The target is an inner-membrane translocator from Bacillales.

Target sequence: MNEQAKKVYMEKDRYILENNIKPLITEDLIEEHRLNPVGKHSMELDLVLNFLRRNHEVIEGKDLIICTKPHQEWCLGQHPGKRGVPYIVFEKESFGTREEAEHALFLKRLRKHGLID

Starting antibody Fv, with VH and VL each numbered sequentially: VH: EVQLVESGGGLVQPGGSLRLSCAASGFTFSSYYMNWVRQAPGKGLEWVGEILTRSTSYTTHYAESVKGRFTISRDDSKNSLYLQMNSLKTEDTAVYYCARSPTDYKQNLEHNEGLDPWGQGTTVTVSS VL: DIVMTQTPLSLSVTPGQPASISCKSSQSLQEGYSYFTLNWVLQKPGQSPQRLIYEISNRASGVPDRFSGSGSGTDFTLKISRVEAEDVGVYYCMQDRKKNTFGQGTKLEIK

The two are predicted to dock like this:
């Protein structure tokens, strides 16, 4: 993809973010995800989640969840973007359930897009 | 420009409670992990604990010496960090510092750039 | 918890001479799926602590190039190529894997 086409693509995603996604980010939407991070979601939450997943591929360092102790501990982590390099584990960002880790990942992605502080 | 100011220190009896505050200015407080570190008279630095950001549900970590007795919290709307100290012991006598983890979370940078800046400290004395 | 052990605990150095401080961790600060850092903190007499070196070898803003850090795994070193009177204070290493811990400190004095 040439530099001009890439610039237009990035501007289009910024427009979608500001006009279509940002208005959906409310305390109620965040609480919906906290209460049920996995499973059926409202149309609004699904739109936000789909946007976050699609736009993650453009940004280096894919955020993900790593199980560090079976049934006991899940940490946030990141794929470094280089072949053969192990995942990075953020041991300070650890949770006692997968659901808690899923919610934390959601919040981290919101923050990276400037959708929350 | 970037500034941390601790307050709330004082004299308290063993078994008592005390609440310390740390006022932050000059940076986006909500984007940074925050720490408490203490120094007993004539002794070295001892990390007390940390609190992360909203995106990690304000996860806290504590040194074993204070776990169960101390609670760290923050109020991002007031740019303030707190340390609630309960069941105080004479060995808790120290100068208490707040310190920022300087990695800006929004920049997707590593979270391991040490502690910068540090506050001026507030003195807690636990004595009968 | 990870224990950080500094040696020596005290140094008395003639101005212009080199100094070296060792910091050893009880567990590796570098594992196959994780990378954790080692930091150095300086507390000058009567002052609050200040960041000296972060991520093993990066000097904080305003730190002279006579300070250098190195090491990996469990063994880390802070070197001062030519000690000056203003370098007096207590030097601490600190690791930040999950919990943060400091070494005991190394007091640097001028002979």

Every structure and every effect on binding described here comes from computation rather than experiment.

Applied to the starting Fv, the first template, VH S31→L is predicted to be neutral for binding. The serine in CDR-H1 hydrogen-bonds to target R111, whereas leucine rests against the same arginine. Arginine offers both a polar tip and a hydrocarbon stem, so one kind of contact may simply stand in for the other. The template keeps its serine.

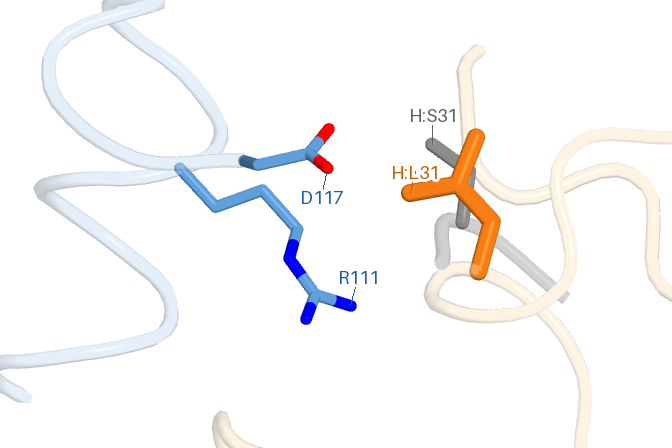
VH S31→L beside target R111 and D117, with the old side chain in gray, the new one in orange and target residues in blue. These views use one predicted model apiece and draw its polar contacts as dashes; a bond that most other predictions lack is treated as absent in the text.

Following VL F36→L, predicted affinity stays about level with the template's. The CDR-L1 phenylalanine lies against target E91, while the smaller leucine finds no lasting contact. Elsewhere, VL Y33 loses its backbone hydrogen bond with target V89, and VH E110 gains a salt bridge to target R111. These changes plausibly offset one another, and the mutation is not kept.

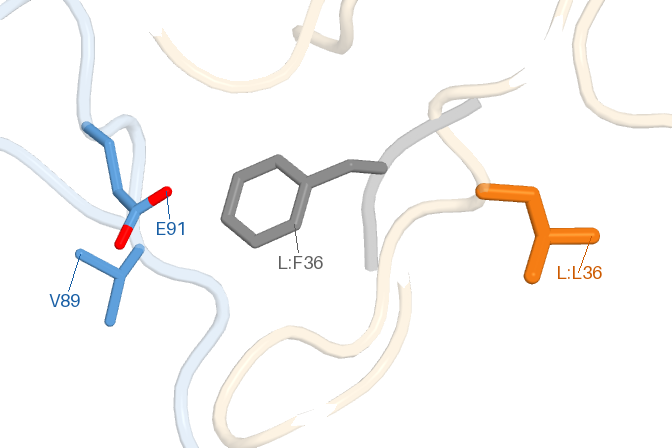
VL F36→L beside target V89 and E91.

With VH L52→R, the modelled interaction is undermined. In the template, this CDR-H2 leucine sits against target K92 and E93. The variant cannot be placed reliably on the target, so its contacts are unknown, but a long, positively charged side chain probably fits poorly next to the lysine. Leucine stays.

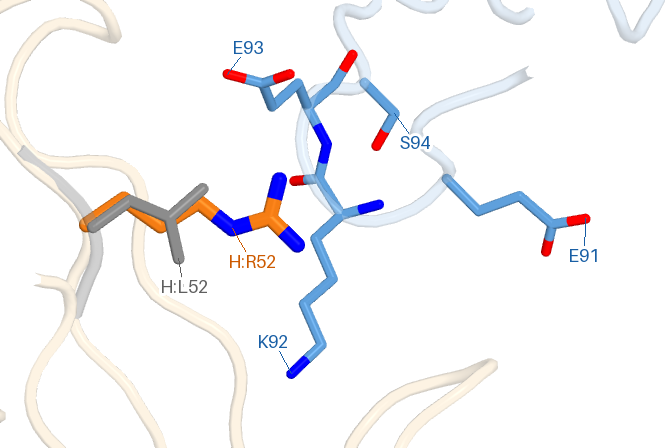
VH L52→R superimposed on the template's pose, near target E91, K92, E93 and S94.

When VH T59→F is introduced, the complex is expected to be weaker. This CDR-H2 threonine only grazes target K92, S94 and F95, and with phenylalanine no dependable binding arrangement emerges. A light contact need not mean there is space to fill, and the ring may be too bulky here. The template is unchanged.

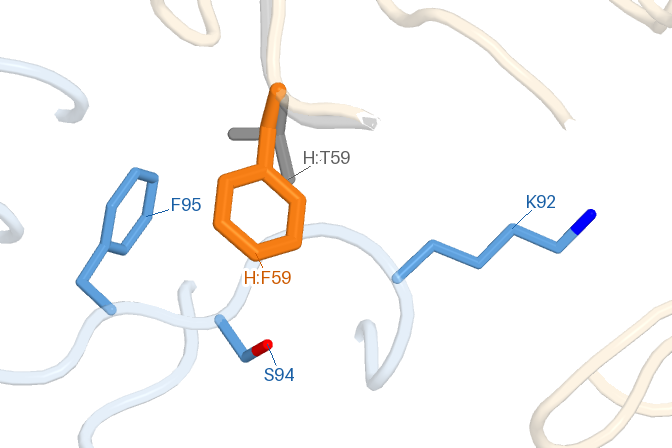
VH T59→F superimposed on the template's pose, near target K92, S94 and F95.

In this Fv, VH R54→G is predicted to be detrimental to binding. The CDR-H2 arginine forms a salt bridge with E27, on a target helix. The variant's position on the target is uncertain, but glycine has no side chain to continue that pairing, which is a likely cause. Arginine is retained.

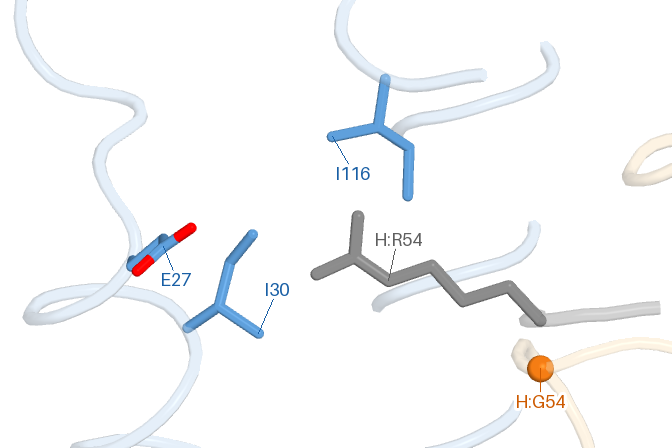
VH R54→G beside target E27, I30 and I116.

Relative to the template, computed affinity decreases after VH T56→K. The threonine, also in CDR-H2, nestles against target E93 and F95, while the lysine variant yields no trustworthy model of the complex. A nearby glutamate might seem to invite a positive charge, but the result suggests that a compact shape matters more here. The mutation is dropped.

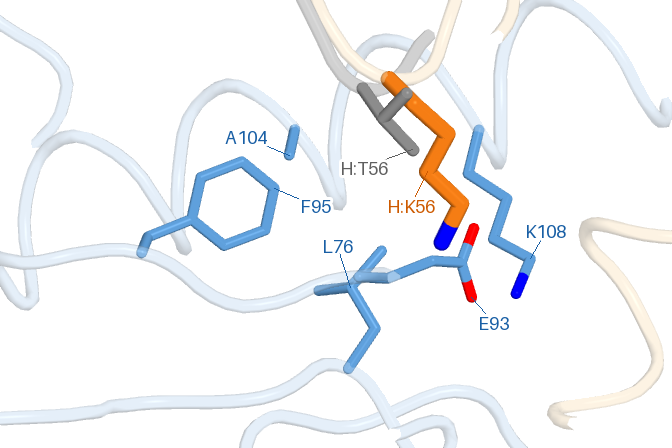
VH T56→K overlaid on the template's pose, near target E93, F95, A104 and K108.

VL N100→R undermines the predicted interaction. In CDR-L3, the asparagine hydrogen-bonds to target K92. How the variant would bind is unresolved, though replacing a small neutral partner of that lysine with a large cation could bring both crowding and repulsion. The template keeps its asparagine.

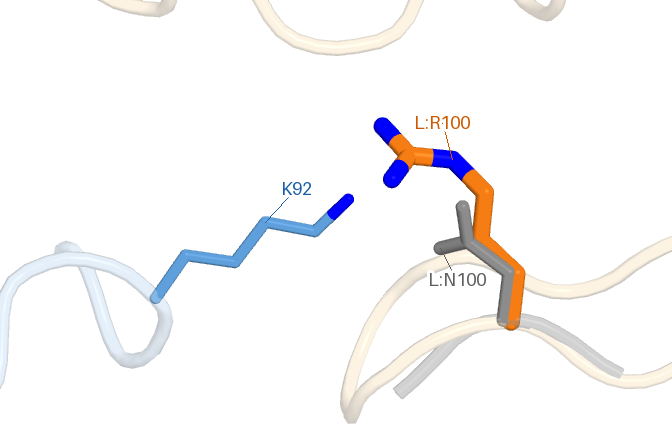
VL N100→R overlaid on the template's pose, near target K92.

Once VL S34→D is introduced, the modelled complex is weaker. The CDR-L1 serine makes only glancing contact with target V89 and E91, and the aspartate variant has no well-defined placement. Repulsion between the new carboxylate and target E91 is one reasonable explanation. Serine remains.

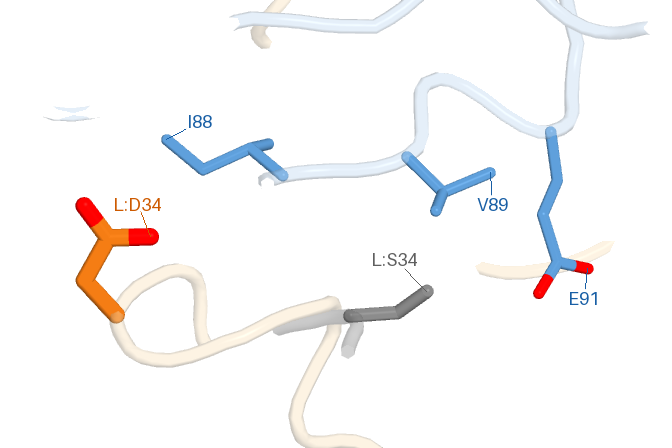
VL S34→D superimposed on the template's pose, near target I88, V89 and E91.

Applied to the template, VH N112→Y is predicted to be highly beneficial for binding. The CDR-H3 asparagine has no persistent contact with the target, whereas tyrosine lies against target K92 and hydrogen-bonds to target E93. Its longer reach, with a ring for packing and a hydroxyl for polar contact, appears to put an idle position to work.

The rest of the loop adjusts too. VH Y105 trades contact with target R111 for target K112, VH L109 meets target E60, and VH E110 gains a backbone hydrogen bond to target Q78. Although VL Y33 loses its backbone bond with target V89, the broader engagement of CDR-H3 may add to the gain. This variant becomes the template.

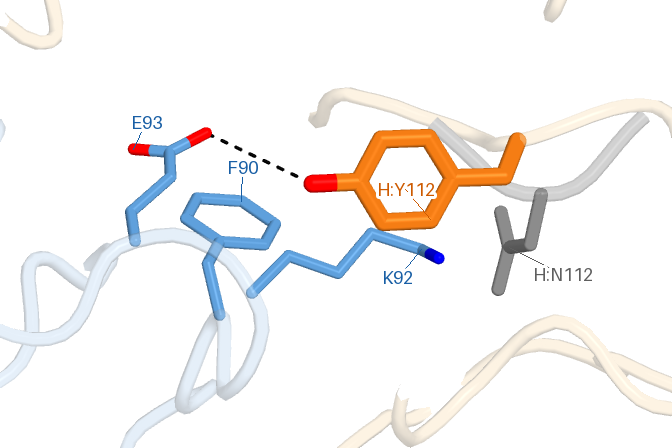
VH N112→Y beside target F90, K92 and E93.

With the new template as reference, predicted affinity decreases following VH E50→S. The CDR-H2 glutamate forms a salt bridge with target K92, while serine makes no stable contact. Framework residue VH H61 also loses its contact with that lysine. VL D96 picks up a backbone hydrogen bond to it, but this apparently cannot replace the charge pair. Glutamate is kept.

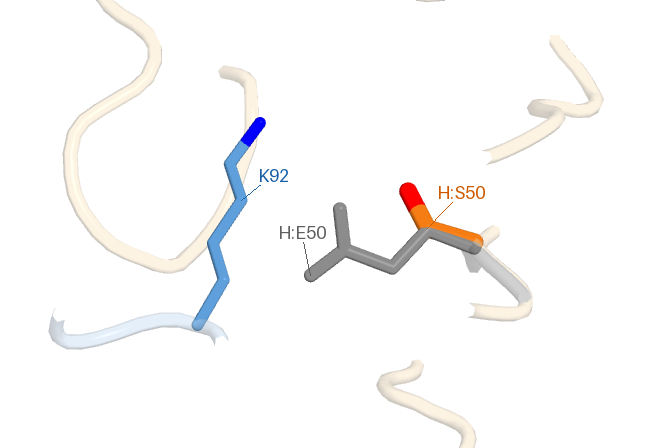
VH E50→S beside target K92.

Owing to VL G32→N, the computed interaction is severely undermined. This CDR-L1 glycine just brushes target Y87 and V89, and the asparagine variant cannot be positioned with any certainty. Those faint contacts do not explain so large a loss. The mutation is set aside.

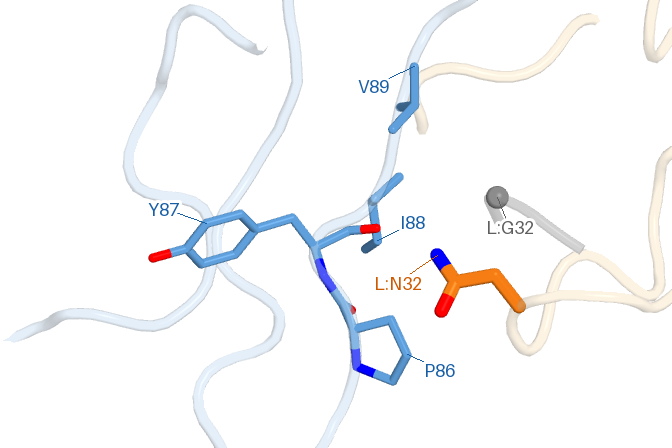
VL G32→N overlaid on the template's pose, near target P86, Y87, I88 and V89.

When VL G32→Y is introduced, the complex is predicted to be tighter. Tyrosine makes only light contact, adding target I88 to the Y87 and V89 that glycine skims, but nearby VL Y35 now settles against target I88. The benefit may come from a better fit of the loop along this hydrophobic stretch. Since tyrosine is larger than asparagine, bulk alone cannot account for the previous result. The variant becomes the template, carrying VH N112→Y + VL G32→Y.

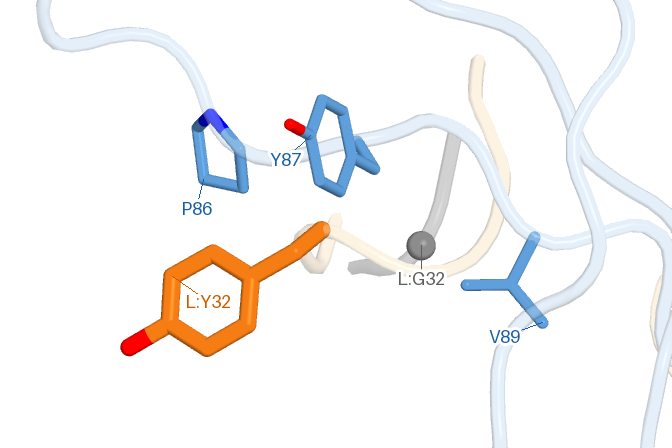
VL G32→Y beside target P86, Y87 and V89.

On this template, VH R54→S is predicted to be detrimental to binding. The salt bridge to target E27 disappears, and both the new serine and its neighbour VH S55 hydrogen-bond to target R111. VH T56 also shifts its contact from target E93 to target F95. Together with the glycine variant, this suggests that the charge pair is worth more than the substitute hydrogen bonds. Arginine stays.

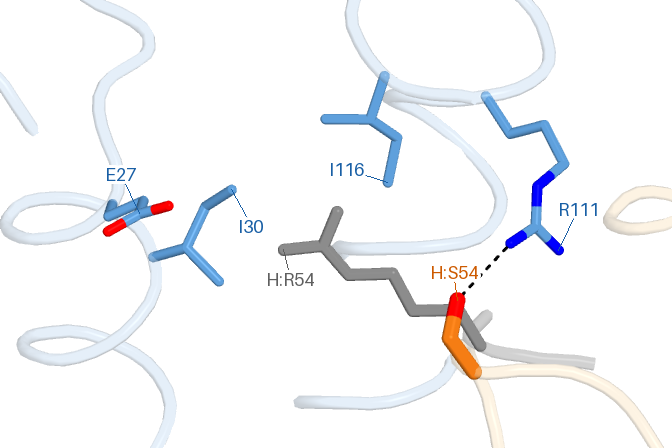
VH R54→S beside target E27, I30, R111 and I116.

Following VH S55→T, computed affinity increases over the template's. The CDR-H2 serine rests on L107 and K108 of a target helix, and threonine keeps both contacts while also reaching target R111. Next to it, VH T56 gains contact with target F95. The added methyl group probably fills a little more space against the helix without giving up the hydroxyl. This mutation joins the template.

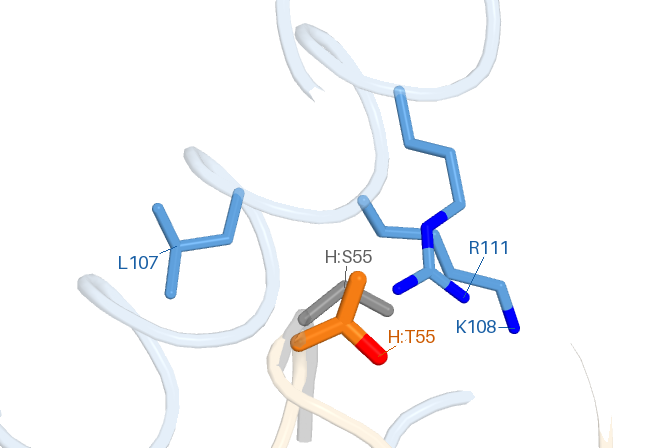
VH S55→T beside target L107, K108 and R111.

With VH T56→S, the modelled interaction is weakened. Threonine fits against target E93 and F95, whereas serine only skims those residues and target A104. The missing methyl group seems to cost useful packing. As lysine also fares worse here, the position appears to suit a small, branched side chain, and threonine is retained.

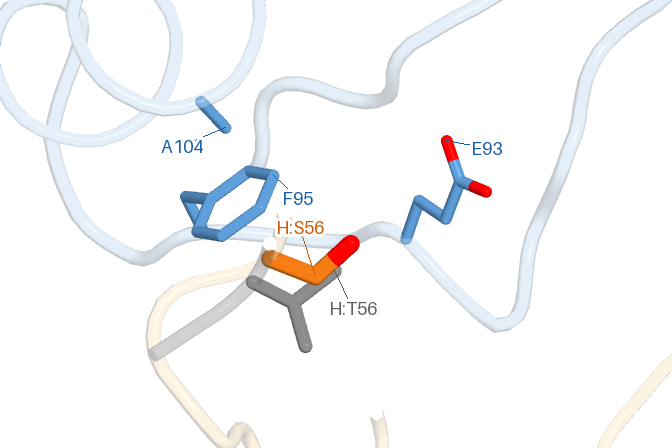
VH T56→S beside target E93, F95 and A104.

The best design of the series carries VH S55→T + VH N112→Y + VL G32→Y. It is predicted to bind far better than the starting Fv, and its interface is modelled with confidence.

Final sequence: VH: EVQLVESGGGLVQPGGSLRLSCAASGFTFSSYYMNWVRQAPGKGLEWVGEILTRTTSYTTHYAESVKGRFTISRDDSKNSLYLQMNSLKTEDTAVYYCARSPTDYKQNLEHYEGLDPWGQGTTVTVSS VL: DIVMTQTPLSLSVTPGQPASISCKSSQSLQEYYSYFTLNWVLQKPGQSPQRLIYEISNRASGVPDRFSGSGSGTDFTLKISRVEAEDVGVYYCMQDRKKNTFGQGTKLEIK

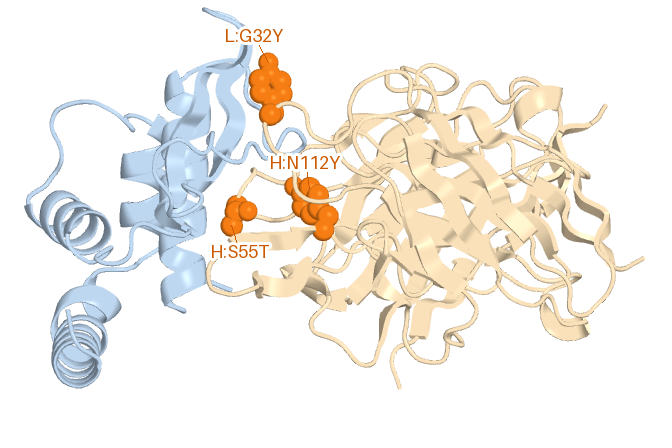
The whole final complex, with the target in pale blue, the Fv in pale orange and the side chains that differ from the start as orange spheres.

The predictions favor a binder organized around the target loop from E91 to F95, especially K92. That lysine takes a negative charge from VH E50, hydrogen bonds involving VL N100 and VL K99, and packing from VH Y33, L52, H61 and Y112. Tyrosine at VH 112 gives the largest predicted gain, and in the final model it lies against target F90 and K92, while VH Y33 supplies the hydrogen bond to target E93. Arginines suit the acidic sites, with VL R97 pairing with target E91 and VH R54 with target E27.

Around this core, the predictions favor compact threonines at VH 55 and 56, and tyrosines at VL 32 and 35, which in the final model rest on target V89 and I88 respectively. They disfavor removing the salt bridges at VH 50 and 54, placing arginine beside target K92 at VH 52 or VL 100, and putting aspartate near target E91 at VL 34. They also argue against phenylalanine at VH 59, lysine or serine at VH 56, and especially asparagine at VL 32.